User: What is the target, and where does the nanobody sit on it?

Target sequence: MSKSGVKGINLGMGTGRRKSSVARIYIREGKGDIKINGKDFDSYIQLEKFRTIALSPLVLTKTLGKYDLYINVYGGGISGQAGAIRHGVARALLDLDEEYKIVLKSNGFLTRDPRRVERKKSGRKKARKSFQFSKR

Starting nanobody: EVQLVESGGGVVQPGRSLRLSCAASGFTVRIVLMSWVRQAPGKGLEWIGDIYGDLFTDYNPSLKSLVTISRDDSTNTLYLQMNSLRAEDTAIYYCAKSPGFGIEHIDLWGKGTLVTVSS

Structure prediction before any mutation:
Amino acid sequence: MSKSGVKGINLGMGTGRRKSSVARIYIREGKGDIKINGKDFDSYIQLEKFRTIALSPLVLTKTLGKYDLYINVYGGGISGQAGAIRHGVARALLDLDEEYKIVLKSNGFLTRDPRRVERKKSGRKKARKSFQFSKR
Amino acid sequence: EVQLVESGGGVVQPGRSLRLSCAASGFTVRIVLMSWVRQAPGKGLEWIGDIYGDLFTDYNPSLKSLVTISRDDSTNTLYLQMNSLRAEDTAIYYCAKSPGFGIEHIDLWGKGTLVTVSS
Repeated sequence: MSKSGVKGINLGMGTGRRKSSVARIYIREGKGDIKINGKDFDSYIQLEKFRTIALSPLVLTKTLGKYDLYINVYGGGISGQAGAIRHGVARALLDLDEEYKIVLKSNGFLTRDPRRVERKKSGRKKARKSFQFSKR
Repeated sequence: EVQLVESGGGVVQPGRSLRLSCAASGFTVRIVLMSWVRQAPGKGLEWIGDIYGDLFTDYNPSLKSLVTISRDDSTNTLYLQMNSLRAEDTAIYYCAKSPGFGIEHIDLWGKGTLVTVSS
């Protein structure tokens, strides 16, 4: 669990999943360099909407540009991989510092499939299908 | 060619409001982190606020009640609304694009637009 107990000084680690895609995230000190399967982030994810999905946890926690990320992702297509990366990055950030928990959890980034989170909203409500009200 | 052009600055009386514009070309403002930053005469750079798509907008706590950042995606333009202007708001105002949080990460600055608050 420790943030400092890894070779190469991994500050946080996490695994993310979406459909048949699996992503493993390693966070290190740096200037915001992101590598996926050995390639630069922009070379691996070319469509803007998937880049936005993958980067969301870093933006939400205000850590974009603060750390280097190394990502290994397998399986599925690019859409599923972007979701797996988002999930894994959120979990790696939580591993790095628990203060991110509230904001990551409230945006559904800590679960594999955000649509499944509606159950634990306190009280019963019609908001459960709210799901998919677009958050732009 | 990637550039940012601010406009809307000028001389304004204390207590009035002013809206600055930032026209972007060569990239889409909705999908990147955009910031407003200012520099008063003889002072360092002061961060005003950031916006990233629909995910969030955030402000310098000392300015939060006075400013609002918005954007128009159809014209690819970022705005800064400033209310109840004071003499200490006199500054050059910059629009900026950044790959990360913090002024040190900004990789594209506009030319700036001067706002002078004076009676």

Advisor: The target is bacterial uS9, a protein of the small ribosomal subunit. The nanobody sits along a helical stretch carrying target E48, S56 and V59, and the following loop with K62, L64 and G65. All structures and outcomes here are a model's predictions, unverified by measurement. Residues are numbered sequentially along each chain, not by an antibody scheme.

User: Would the R30Y variant be expected to bind less well than the starting design?

Advisor: Yes, weaker binding is predicted. R30 in CDR1 has no steady contact with the target, yet with tyrosine there the nanobody cannot be placed confidently. The contacts do not explain this loss.

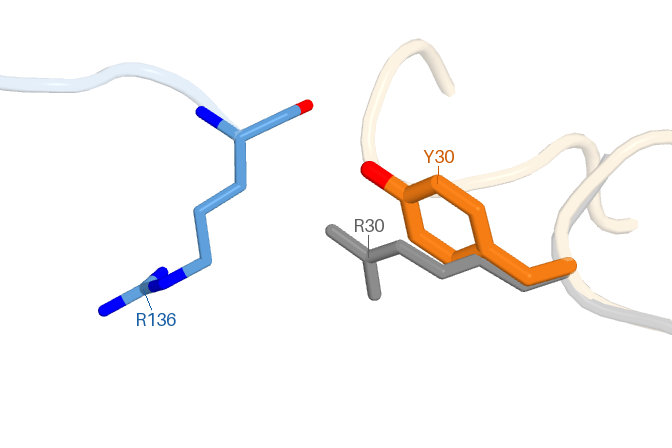
R30Y laid onto the earlier pose near target R136, with the old side chain gray, the new one orange and target residues blue. Only one of the repeated predictions is pictured each time, with dashes for its possible hydrogen bonds; the text goes by what most predictions agree on, which may be fewer bonds.

User: Describe how the L55I variant binds compared with the running best.

Advisor: It is predicted to bind more weakly. Binder L55 in CDR2 rests against target S56 and V59, and the isoleucine variant has no reliable pose. Isoleucine is similarly hydrophobic but branches nearer the backbone, so shape may matter in this setting.

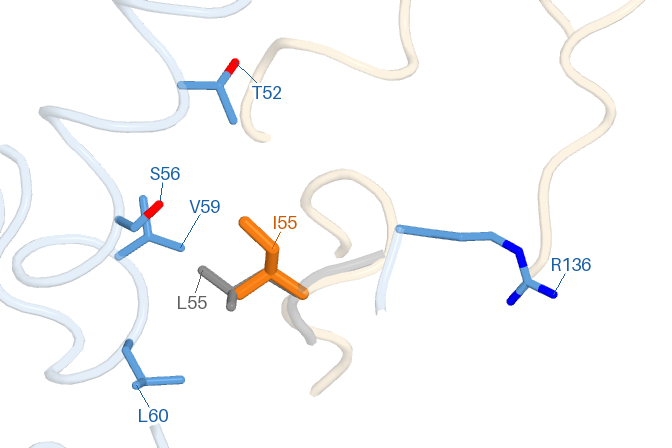
Binder L55I overlaid on the earlier pose, with target T52, S56, V59 and L60.

User: Rate H105Y as positive, negative, or null for affinity.

Advisor: Negative, by prediction. H105 in CDR3 lies against target G65, and with tyrosine the binding mode becomes uncertain. The larger ring may fit poorly so close to the target's backbone.

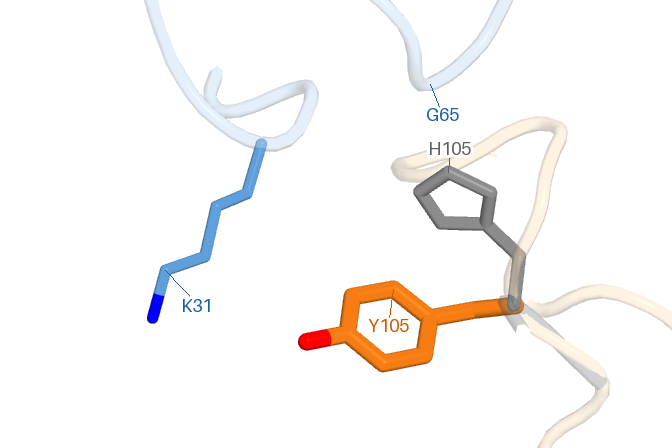
H105Y on the earlier pose, beside target K31 and G65.

User: Does the F101E variant represent an improvement in binding?

Advisor: No, a predicted regression. F101 in CDR3 contacts target V59, K62 and L64, and shares a backbone-to-backbone hydrogen bond with L64. Glutamate yields no dependable pose. Although it could in principle pair with K62, it probably cannot replace a ring that covers nonpolar surface.

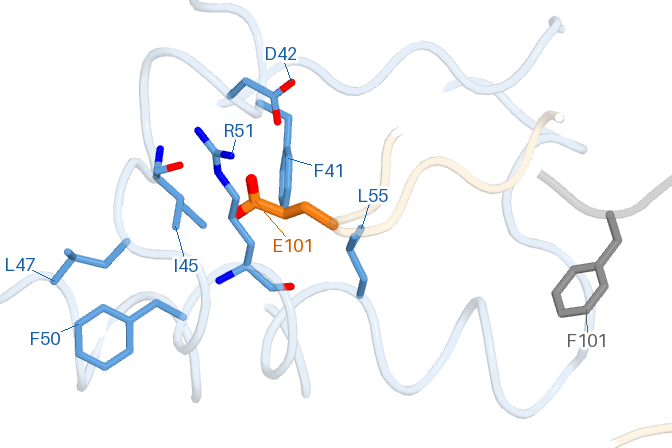
F101E superimposed on the earlier pose, with target residues including F41, I45, L47 and F50.

User: Would the L55Y variant be expected to bind less well than the running best?

Advisor: Yes, weaker binding is expected, so the starting design remains the running best. Leucine's packing against target S56 and V59 gives way to an uncertain placement, perhaps because a bulky, polar-tipped ring suits this spot poorly.

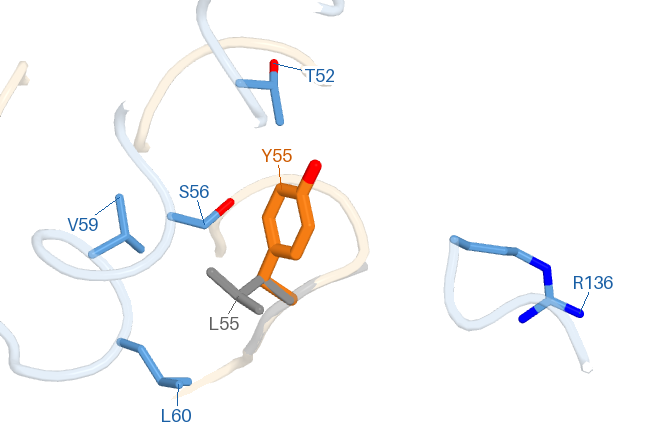
Binder L55Y set on the earlier pose, with target T52, S56, V59 and L60.

User: Describe how the V32N variant compares with the running best.

Advisor: It is predicted to bind far more tightly, and the substitution is carried forward. Neither valine nor asparagine at this CDR1 position touches the target steadily here, so the contacts leave the gain unexplained. An effect on the loop's conformation is one possibility.

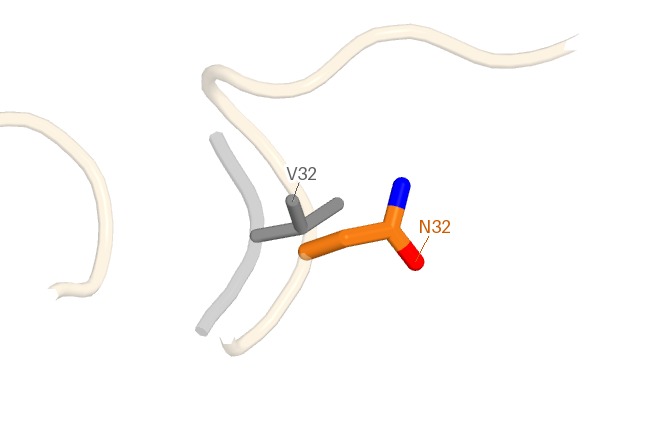
V32N, with no target residue close enough to be drawn.

User: How would you rate L55H for affinity?

Advisor: Strongly negative, by prediction. In the running best, binder L55 nestles against target S56, V59 and L60, whereas histidine leaves no convincing pose. A polar ring is probably a poor partner for this largely aliphatic patch.

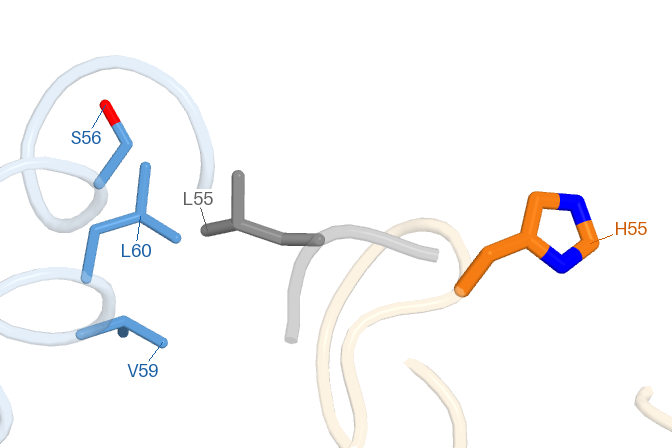
Binder L55H laid onto the earlier pose, with target S56, V59 and L60.

User: Does the variant combining Y52F and D58E represent an improvement?

Advisor: No, a regression is expected. Both CDR2 positions keep their roles: F52 touches target V59 as tyrosine does, and E58 retains the salt bridge to target K62. Binder I31 even gains packing and a backbone hydrogen bond with target R51. These contacts do not account for the loss, and neither substitution can be blamed alone.

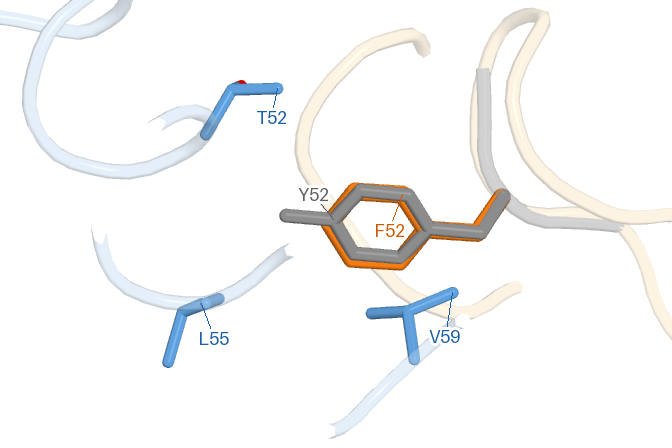
Y52F, with the old binder laid onto the new pose near target T52, L55 and V59.

User: Would the I31Y variant be expected to bind less well than the running best?

Advisor: No; better binding is predicted, and it becomes the running best. I31 in CDR1 touches only target E48, while Y31 lies against E48 and K49 and makes a backbone hydrogen bond to target T52. Further hydrogen bonds appear, from the binder's T28 backbone and N32 to E48, and from binder Y52 to T52. Binder L55 loses contact with target V59 and L60, but the larger ring and new polar network seem to outweigh that.

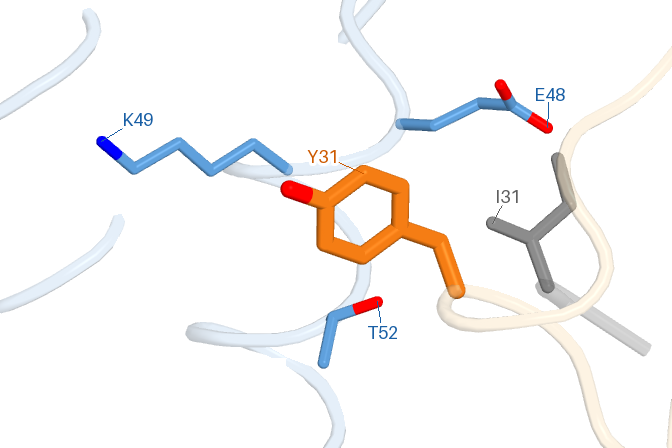
I31Y with target E48, K49 and T52.

User: Describe how the L55I variant binds in this new background.

Advisor: It is predicted to bind about as well as the running best, so leucine stays. Leucine now touches only target S56, and isoleucine reaches both S56 and L60 without clear benefit. The same substitution is unfavorable in the starting design, which suggests that its cost depends on how the rest of the nanobody sits.

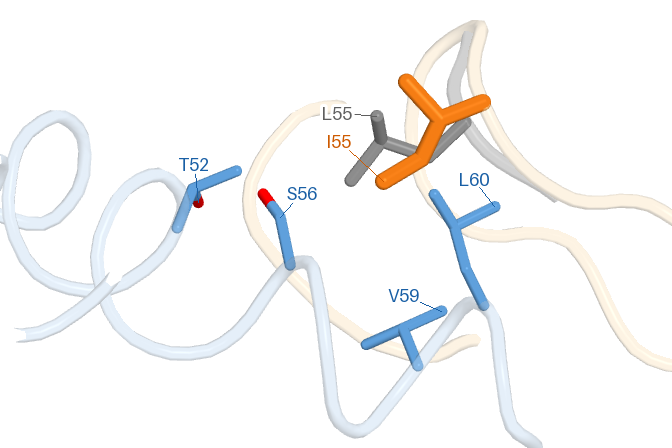
Binder L55I among target T52, S56, V59 and L60.

User: Rate Y52F together with P99K as positive, negative, or null for affinity.

Advisor: Positive, the predictions say, and both are carried forward. P99 in CDR3 only grazes target L64 and G65, whereas K99 forms a salt bridge with target D42. F52 gives up tyrosine's hydrogen bond to target T52 but still lies against T52 and V59, and binder L55 regains target L60. The new charge pair is a plausible source of the gain, though this variant does not separate the two substitutions.

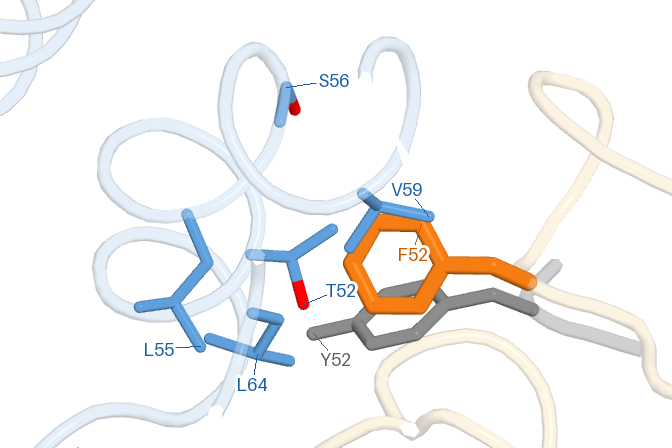
Y52F with target T52, L55, S56, V59 and L64.

User: Does the F56V variant represent an improvement?

Advisor: No; predicted binding is about the same, and F56 is retained. This CDR2 ring contacts target V59 and K62, while valine reaches only V59. New packing of binder L55 against V59 and binder D58 against K62 may make up the difference.

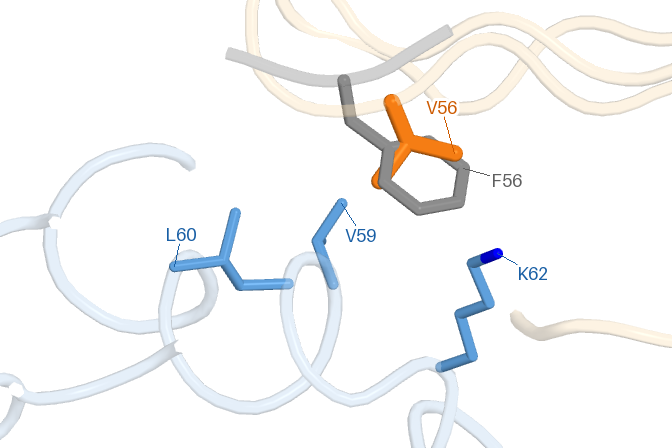
F56V beside target V59, L60 and K62.

User: Would the F52N variant be expected to bind less well than the running best?

Advisor: Yes, far weaker binding is predicted. F52 covers target T52 and V59, and with asparagine the nanobody has no trustworthy placement. A small polar side chain probably cannot supply the packing that either phenylalanine or tyrosine provides.

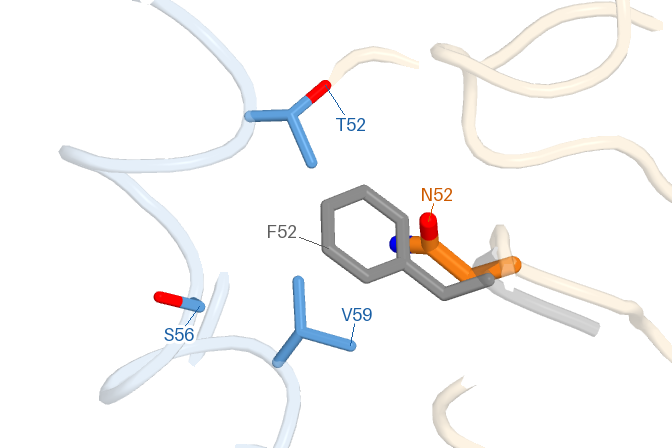
F52N near target T52, S56 and V59.

User: Describe how the K99I variant compares with the running best.

Advisor: It is predicted to bind more weakly. The salt bridge to target D42 disappears, and isoleucine, like proline, merely brushes target L64 and G65. This supports the inference that lysine's reach and charge contribute in their own right.

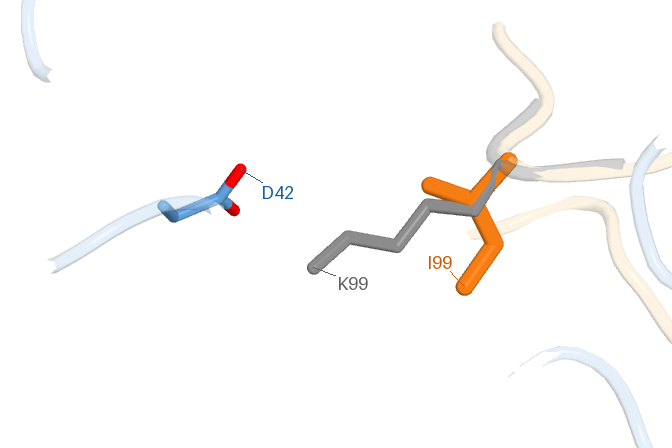
K99I with target D42.

User: How does D58R rate for affinity?

Advisor: Strongly negative, as modelled. Binder D58 forms a salt bridge with target K62. Arginine still touches that lysine, but it replaces an attractive pair with two positive charges, the likely cause of the loss.

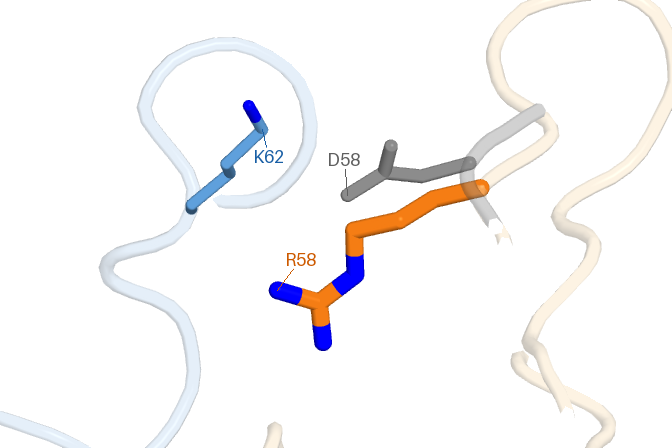
D58R beside target K62.

User: Which design comes out best overall?

Advisor: The one carrying I31Y, V32N, Y52F and P99K. It has a confidently modelled interface and is predicted to bind far better than the starting design.

Its sequence: EVQLVESGGGVVQPGRSLRLSCAASGFTVRYNLMSWVRQAPGKGLEWIGDIFGDLFTDYNPSLKSLVTISRDDSTNTLYLQMNSLRAEDTAIYYCAKSKGFGIEHIDLWGKGTLVTVSS

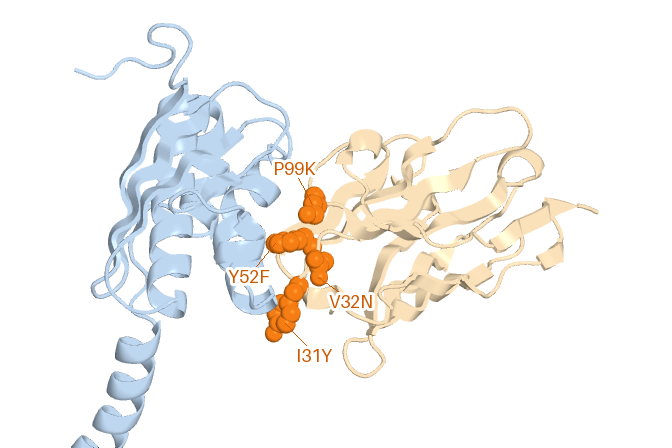
The whole final complex, with the target pale blue, the binder pale orange and the side chains that differ from the start as orange spheres.

User: What does this target want from a binder?

Advisor: The predictions favor a hydrophobic center flanked by matched polar contacts. In the center, they favor aromatic rings at binder positions 52 and 101, covering target T52, V59, K62 and L64 between them. Position 55 does best with an aliphatic side chain, and leucine, which meets target S56, L60 and F109 in the final design, is the safer choice. Position 56 accepts either phenylalanine or valine.

Around that center, they favor binder D58 opposite target K62, binder K99 opposite target D42, and binder H105 against target G65, where it also hydrogen bonds to the backbone. In CDR1, they favor Y31 lying along target E48, K49 and T52, with binder T28 and N32 hydrogen bonding to E48.

They argue against small polar or charged replacements for the central rings, tyrosine or histidine at 55, a positive charge at 58, loss of the charge at 99, and tyrosine at 30 or 105.